Client: What is the target, and where does the binder sit on it?

Consultant: It is a CopG family transcriptional regulator from the Asgard group of archaea. The site is a patch of strands, bordered by loops and a stretch of helix.

Client: Here is the target sequence: MYDEPKMEKLTINLPPVEIARIDVLVEAGLYPSRTEFIRTSVRKTLDSHQKLIDQYFEESIFKEDIDEDSRYRRLTGLGMLGLSKKDLQKAIEEGIKYRIRVAGLLYLTNNITPELIDKGIESAKVYGIIRASPKNREALKKLRVKRE

And this is the starting design, a helical minibinder of 94 residues: DDDDEEFDELLSEMEAQVLQELDRLEREQGVEISEETVEEVKEAFAAMKKHKDEDPAEVIIELYRRLQNSRVYRNREVQEFLFNLFIRVLDRLQ

Modelled complex:
Amino acid sequence: MYDEPKMEKLTINLPPVEIARIDVLVEAGLYPSRTEFIRTSVRKTLDSHQKLIDQYFEESIFKEDIDEDSRYRRLTGLGMLGLSKKDLQKAIEEGIKYRIRVAGLLYLTNNITPELIDKGIESAKVYGIIRASPKNREALKKLRVKRE
Amino acid sequence: DDDDEEFDELLSEMEAQVLQELDRLEREQGVEISEETVEEVKEAFAAMKKHKDEDPAEVIIELYRRLQNSRVYRNREVQEFLFNLFIRVLDRLQ
């Protein structure tokens, strides 16, 4: 069975001179389109970092580690990292906060509240998607501002 | 009551799907799946029976964590299968 990969839309700004150089290559027939030039360039760059990406896969299936600063607990995940109300309550009771790093999806159950997020999470860096209520997504966004 | 029975059926269905996927990978792709790996999967699902009084979504998240930390999760196709299965289940429970 063959499935097409799901595509995500990405909007980027490039200097006009770079766009013109891409257009020269497309007109010359080296690439069928601007889009294909960009896709090929992204793939080549990702391939050049394949060792780091593979290492991240091996290290980050799901890890909960004591941070260098004992007030924090690192949560690292590749794929899904789910958090429940119970997880945040436990962190608060232990007097710690989570530092979260996810490549893929951070999933927050609906019974989590912005108050629990503020009290239980120090930071969340998500490479991918956050699946949470609008209120909880906003609470996570506020954490990023506070760290500055 | 009826909600507990429905959740037990969900867990049994999920376990069956995971074990079926492991069998498919062994049969179709020659992936070696040890008896110990299969037993770790069965033990993870069995352990969730002790959590019947908890919120179903919390139980599913704990189950995913156990599988993420077991030998079964070392296979990239299994990782992708579990990711899709568990997200689908969590979305249904919420």
């Amino acid at each position: 069975m063959y499935d097409e990969p799901k595509m995500e839309k990405l909007t980027i700004n490039l200097p006009p001179v770079e766009i013109a150089r891409i257009d020269v290559l497309v007109e010359a027939g080296l690439y069928p389109s601007r889009t294909e030039f960009i896709r090929t360039s992204v793939r080549k760059t990702l391939d050049s970092h394949q060792k780091l990406i593979d290492q991240y896969f091996e290290e980050s299936i799901f890890k909960e580690d004591i941070d260098e600063d004992s007030r924090y607990r690192r949560l690292t995940g590749l794929g899904m990292l789910g958090l429940s109300k119970k997880d945040l309550q436990k962190a608060i009771e232990e007097g710690i906060k989570y530092r979260i790093r996810v490549a893929g999806l951070l999933y927050l159950t609906n019974n989590i509240t912005p108050e629990l997020i503020d009290k239980g999470i120090e930071s969340a860096k998500v490479y991918g998607i956050i699946r949470a209520s609008p209120k909880n997504r906003e609470a996570l966004k506020k954490l990023r501002v506070k760290r500055e | 009551d009826d909600d507990d029975e429905e959740f037990d059926e969900l867990l049994s269905e999920m376990e069956a799907q995971v074990l079926q996927e492991l069998d498919r990978l062994e049969r179709e792709q020659g992936v070696e799946i040890s008896e110990e790996t299969v037993e770790e999967v069965k033990e993870a699902f069995a352990a969730m029976k002790k959590h019947k009084d908890e919120d179903p979504a919390e139980v599913i998240i704990e189950l995913y964590r156990r599988l993420q930390n077991s030998r079964v999760y070392r296979n990239r196709e299994v990782q992708e299968f579990l990711f899709n299965l568990f997200i689908r289940v969590l979305d249904r429970l919420q």

Consultant: Every structure and every effect on binding we discuss is predicted by computation, not measured.

Client: What does I61W+R65Q do to the starting design?

Consultant: Both positions are on the binder's third helix. Ile61 rests against target Gly82, while Arg65 touches target Phe62, hydrogen-bonds to the Gly82 backbone and forms a salt bridge with Asp87. The pair is predicted to be severely damaging, and the binder cannot be placed reliably. Tryptophan may be too bulky, and glutamine cannot keep the charge pairing. The starting design remains the reference, meaning the best so far, on which each new variant is built.

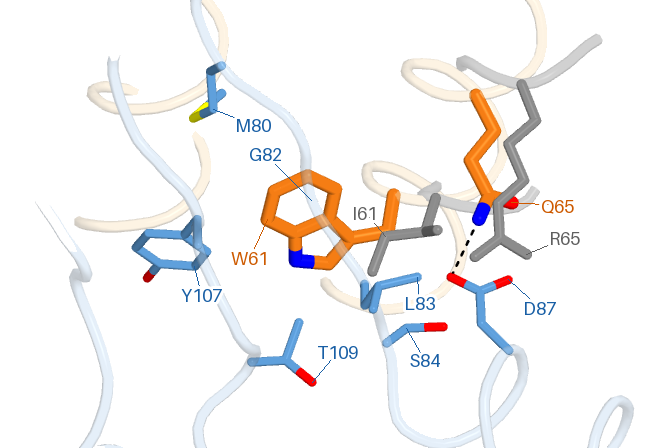
I61W+R65Q near target Gly82 and Asp87, with old side chains in gray, new ones in orange and target residues in blue. Each close-up shows one of several predicted models, with close polar atoms joined by dashes; a bond that most other predictions lack is treated as absent in the text.

Client: And I61V+R65L+Y73H?

Consultant: This changes the same two positions plus the binder's loop residue Tyr73, which leans on the target's own Ile61. Predicted affinity decreases sharply, again without a dependable model of the complex. Both variants remove Arg65, which makes it a suspect, though neither changes it alone.

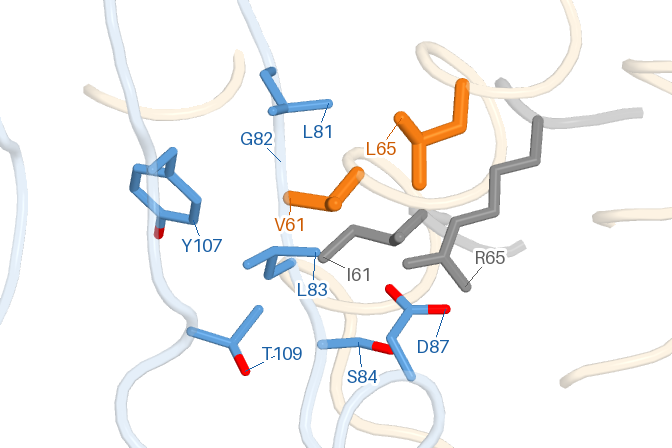
I61V+R65L beside target Gly82, Leu83 and Asp87.

Client: What about I61V+F83A+I87A?

Consultant: Besides Ile61 at target Gly82, this trims two residues on the fourth helix: Phe83, which covers target Gly79, Met80 and Leu105, and Ile87, which meets Met80, Leu105 and Tyr107. The modelled interaction gets stronger, and all three edits enter the reference.

Val61 still touches Gly82, Ala83 only grazes its old partners, and Ala87 keeps Tyr107. Binder Asp55 and Glu58 gain hydrogen bonds to target Asn111. Smaller side chains may let the helices settle better against the strands.

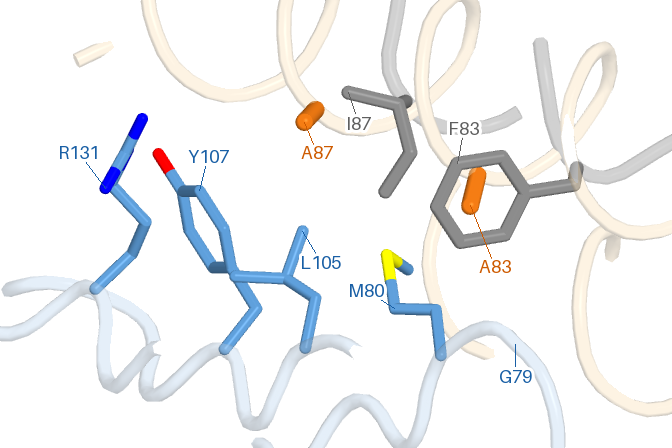
F83A+I87A facing target Gly79, Met80, Leu105 and Tyr107.

Client: How does E21D+D55A fare?

Consultant: Glu21, on the first helix, has no lasting contact with the target, and Asp55, in a loop, makes that bond to Asn111. The combination is expected to hurt badly, so it is dropped. Neither new residue holds on to the target. The lost bond may matter, and aspartate suits a helix less well than glutamate, but the contacts alone hardly explain so large an effect.

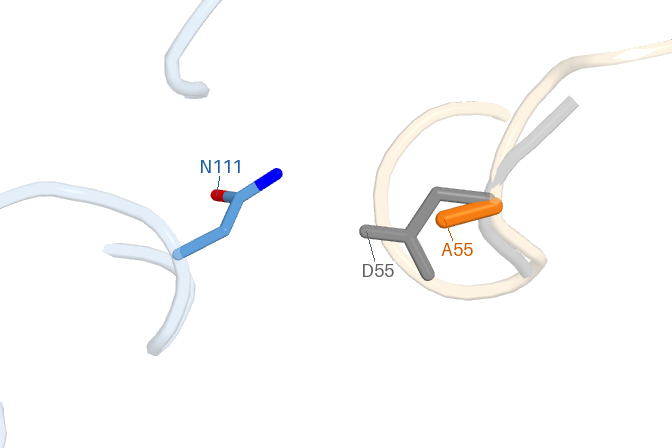
D55A next to target Asn111.

Client: What happens with A83F+D91E?

Consultant: On the fourth helix, Ala83 skims target Gly79, Met80 and Leu105, while Asp91 touches and hydrogen-bonds to Tyr107. Predicted affinity decreases, and the reference stands. Phe83 regains its original contacts, Glu91 trades Tyr107 for a salt bridge with target Arg131, and binder Asp55 loses Asn111. The added contacts apparently do not repay what is disturbed, though either edit could be responsible.

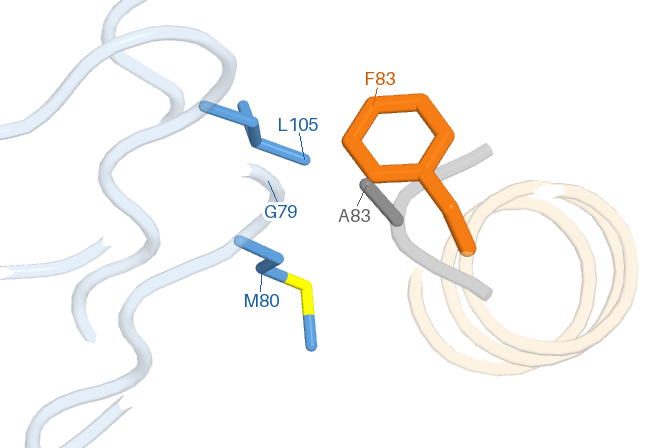
A83F opposite target Gly79, Met80 and Leu105.

Client: And A57Q+Y64M?

Consultant: Both lie on the third helix. Ala57 scarcely reaches target Thr109, and Tyr64 lies against Met80 and bonds to its backbone. This variant is predicted to be advantageous and becomes the reference.

The binder shifts, giving up the bond from Asp55 and the salt bridge from its Glu54 to target Lys86. Gln57 reaches target Tyr107, Thr109 and Asn110, hydrogen-bonding to Tyr107 and the Asn110 backbone, while Met64 spans Met80, Gly82 and Tyr107. Plausibly, flexible methionine follows this surface better than a rigid ring, and glutamine suits the polar loop.

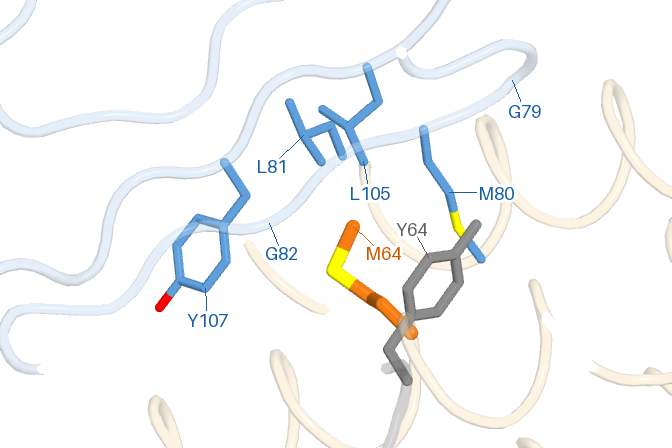
Y64M among target Met80, Gly82 and Tyr107.

Client: What does Q57E+A87S change?

Consultant: Gln57 has the contacts just described, and Ala87 now only brushes target Leu105, Ile129 and Arg131. The edits are predicted to be tolerated, with no clear gain, so they are not kept. Glu57 retains glutamine's partners and adds a hydrogen bond to Asn110, while Ser87 remains marginal. Similar size probably lets each stand in for its predecessor.

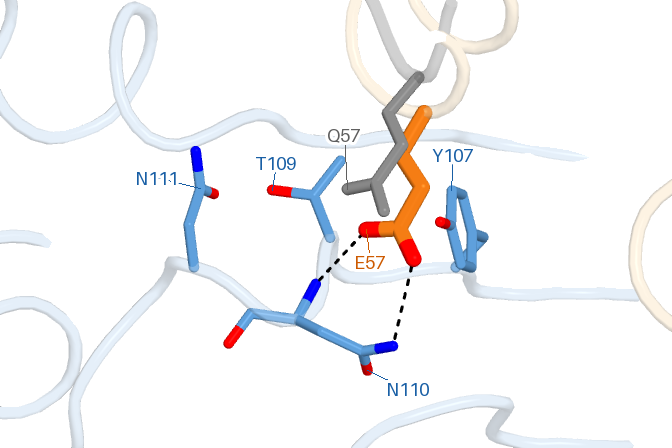
Q57E alongside target Tyr107, Thr109 and Asn110.

Client: How about N69L+L90G?

Consultant: Asn69, on the third helix, has no persistent target partner at this stage. Leu90, on the fourth, sits against target Tyr107 and Arg131. Predicted affinity is about level, and the reference is unchanged. Leu69 finds no steady partner and Gly90 hardly reaches Tyr107, but binder Ala87 now meets Leu105 and makes a backbone hydrogen bond with Arg131. Either leucine contributes little at 90, or other changes offset its loss.

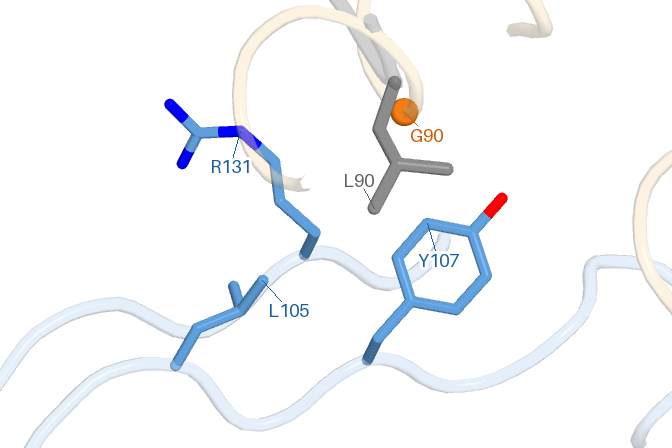
L90G near target Leu105, Tyr107 and Arg131.

Client: And D53G+L90Y?

Consultant: Asp53 is a loop residue without a regular target contact, and Leu90 again starts against Tyr107 and Arg131. Predicted affinity increases, and both edits are carried forward.

Tyr90 lies against target Tyr107, Asn110, Arg131 and Ala132, with hydrogen bonds to Asn110 and the backbones of Ala132 and Ser133. A ring tipped with a hydroxyl seems well matched to this partly polar corner. Gly53 makes no steady contact, although an effect through loop shape cannot be excluded.

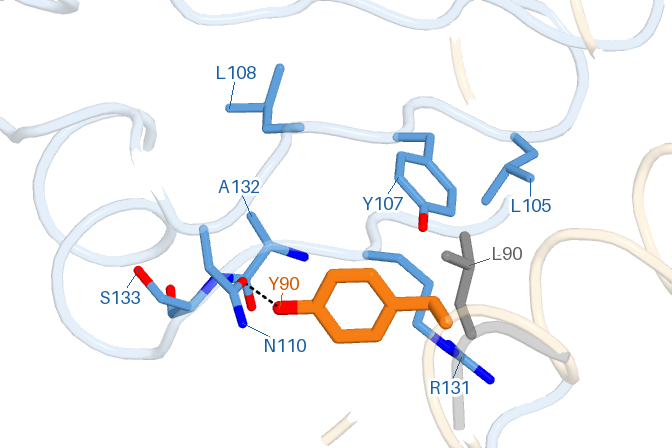
L90Y with target Tyr107, Asn110, Arg131, Ala132 and Ser133.

Client: What follows from M64Y+L82F?

Consultant: Met64 covers target Met80, Gly82 and Tyr107, and Leu82, on the fourth helix, also touches Met80. The modelled interaction gets much weaker, so neither edit stays. Tyr64 contacts Met80 and bonds to its backbone but misses the other two partners, and Phe82 has no stable target contact. Binder Gln68 and Tyr73 also stop packing against Met80. The larger rings may disrupt the close fit around that methionine.

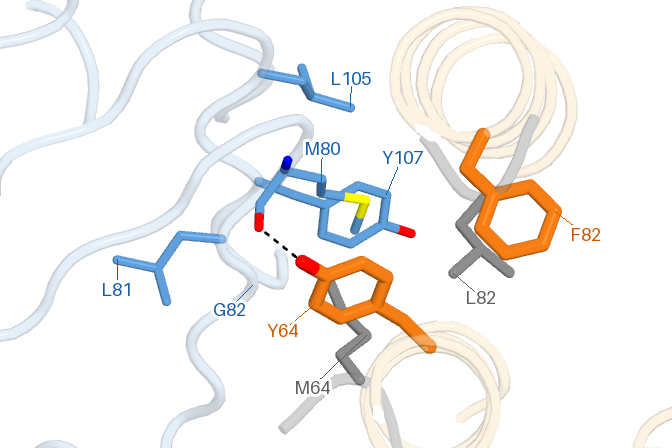
M64Y+L82F around target Met80, Gly82 and Tyr107.

Client: What about Q68I+N84W?

Consultant: Gln68, on the third helix, touches target Met80 and hydrogen-bonds to its backbone. Asn84, on the fourth, just grazes Ile129. The pair is expected neither to help nor to hurt appreciably, and is not adopted. Ile68 keeps the packing without the bond, Trp84 reaches target Tyr2, Glu4, Pro5 and Lys6, and binder Arg65 loses its bond to Gly82. Gains and losses may cancel, or contact with the end of the target chain may be worth little.

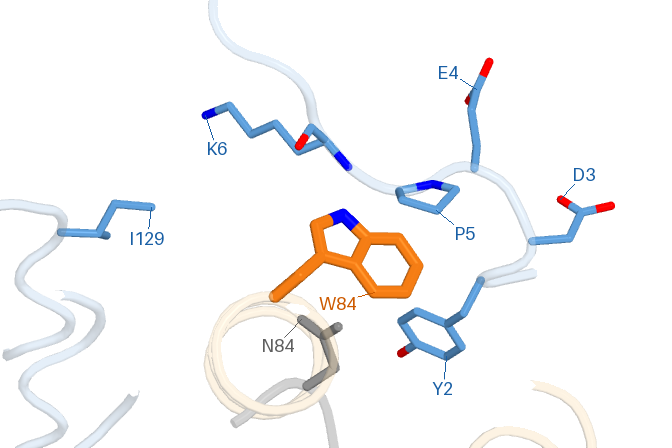
N84W near target Tyr2, Glu4, Pro5, Lys6 and Ile129.

Client: And M64V+Q68F+A87W?

Consultant: Met64 and Gln68 both hold target Met80, while Ala87 fits against Leu105 and Arg131, with a backbone hydrogen bond to the latter. This set is predicted to be highly damaging and is discarded. No trustworthy arrangement emerges, so there are no new contacts to read. Valine may be too short, and either aromatic residue could crowd the interface.

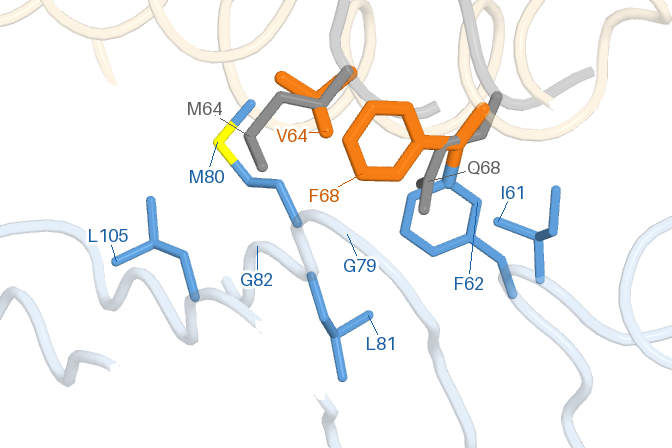
M64V+Q68F beside target Phe62, Met80 and Gly82.

Client: How does M64F+Y90L compare?

Consultant: Met64 bridges target Met80, Gly82 and Tyr107, and Tyr90 bonds to Asn110, Ala132 and Ser133. Replacing them is expected to hurt, so the reference keeps both. The binder shifts, with Phe64 touching only Met80 and Leu90 only Tyr107. The salt bridge from binder Glu54 to target Lys86 returns, but seemingly cannot make up for the reduced reach at both positions.

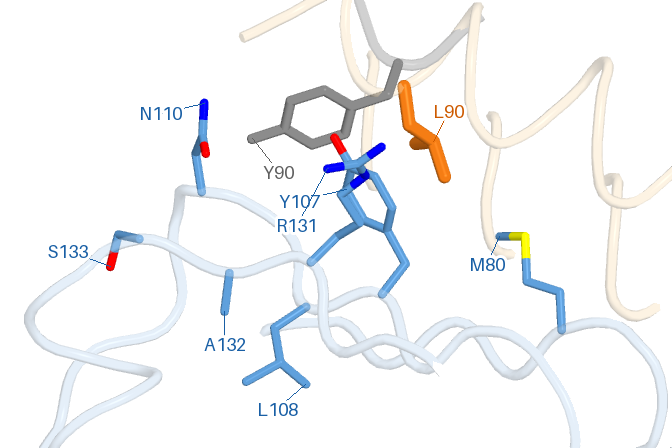
Y90L facing target Tyr107, Asn110, Arg131 and Ala132.

Client: What does Q79N+Y90I do?

Consultant: Gln79, on the fourth helix, lightly brushes target Leu78 and Gly79, and Tyr90 has the same network as before. The modelled interaction gets weaker, and the variant is set aside. Asn79 sits more snugly against Leu78 and Gly79, while Ile90 touches Tyr107 and Arg131 without any of tyrosine's hydrogen bonds. Their loss is the likelier cause, in keeping with the previous variant.

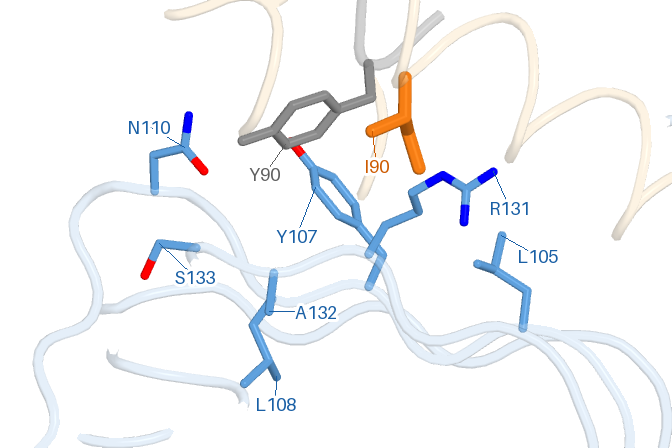
Y90I among target Tyr107, Asn110, Arg131 and Ser133.

Client: And R65E+F86V+L93Y?

Consultant: Arg65 pairs with target Asp87 and bonds to the Gly82 backbone. On the fourth helix, Phe86 presses on Met80, and Leu93 only skims Tyr107. Predicted affinity decreases steeply, and the reference holds. Glu65 has no steady partner, Val86 touches Leu105 and Tyr107 instead of Met80, and Tyr93 grazes Asn110. A negative charge near Asp87 is probably unfavorable, and uncovering Met80 may add to the cost.

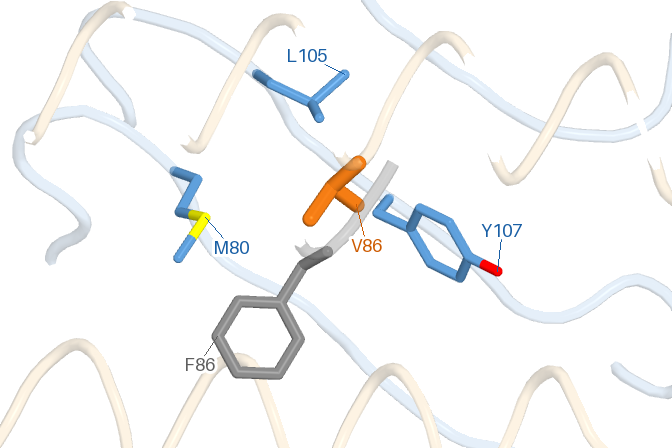
F86V opposite target Met80, Leu105 and Tyr107.

Client: Which design comes out best overall?

Consultant: The one carrying D53G+A57Q+I61V+Y64M+F83A+I87A+L90Y. It is predicted to be far better than the start, with a confidently modelled interface.

Its sequence is: DDDDEEFDELLSEMEAQVLQELDRLEREQGVEISEETVEEVKEAFAAMKKHKGEDPQEVIVELMRRLQNSRVYRNREVQEFLANLFARVYDRLQ

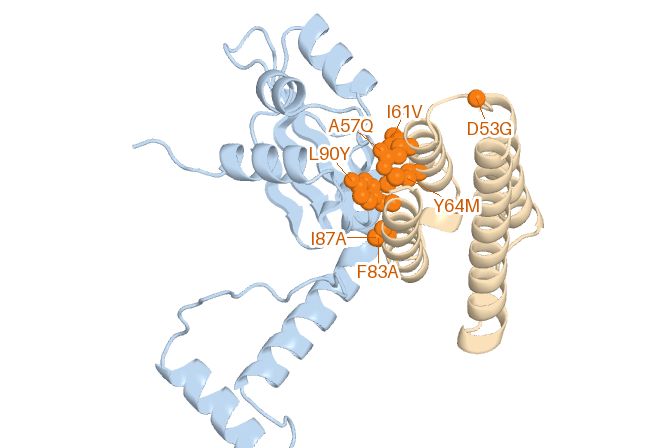
The final complex, with the target in pale blue, the binder in pale orange and side chains that differ from the start as orange spheres.

Client: So what does this target want from a binder?

Consultant: The predictions favor a close fit around target Met80 and Tyr107, edged with polar contacts, though the edits come in groups and individual roles remain inferences. On the binder, flexible Met64 spans both residues. Gln68, Tyr73, Leu82 and Phe86 surround Met80, with the first two also bonding to its backbone, while hydrophobic Ile60 and Val61 meet Tyr107.

At the edges, the predictions favor a positive arginine at binder position 65 for target Asp87, glutamine or glutamate at 57 for the Asn110 loop, and tyrosine at 90 to combine packing with hydrogen bonds. Small residues appear to suit binder positions 83 and 87. The changes to avoid, on these predictions, are replacing Arg65, putting a ring or valine at 64, exchanging Tyr90 for leucine or isoleucine, and adding bulk at 82, 83 or 87. Glu21 and Asp55 are also best left alone, although the reason is unclear.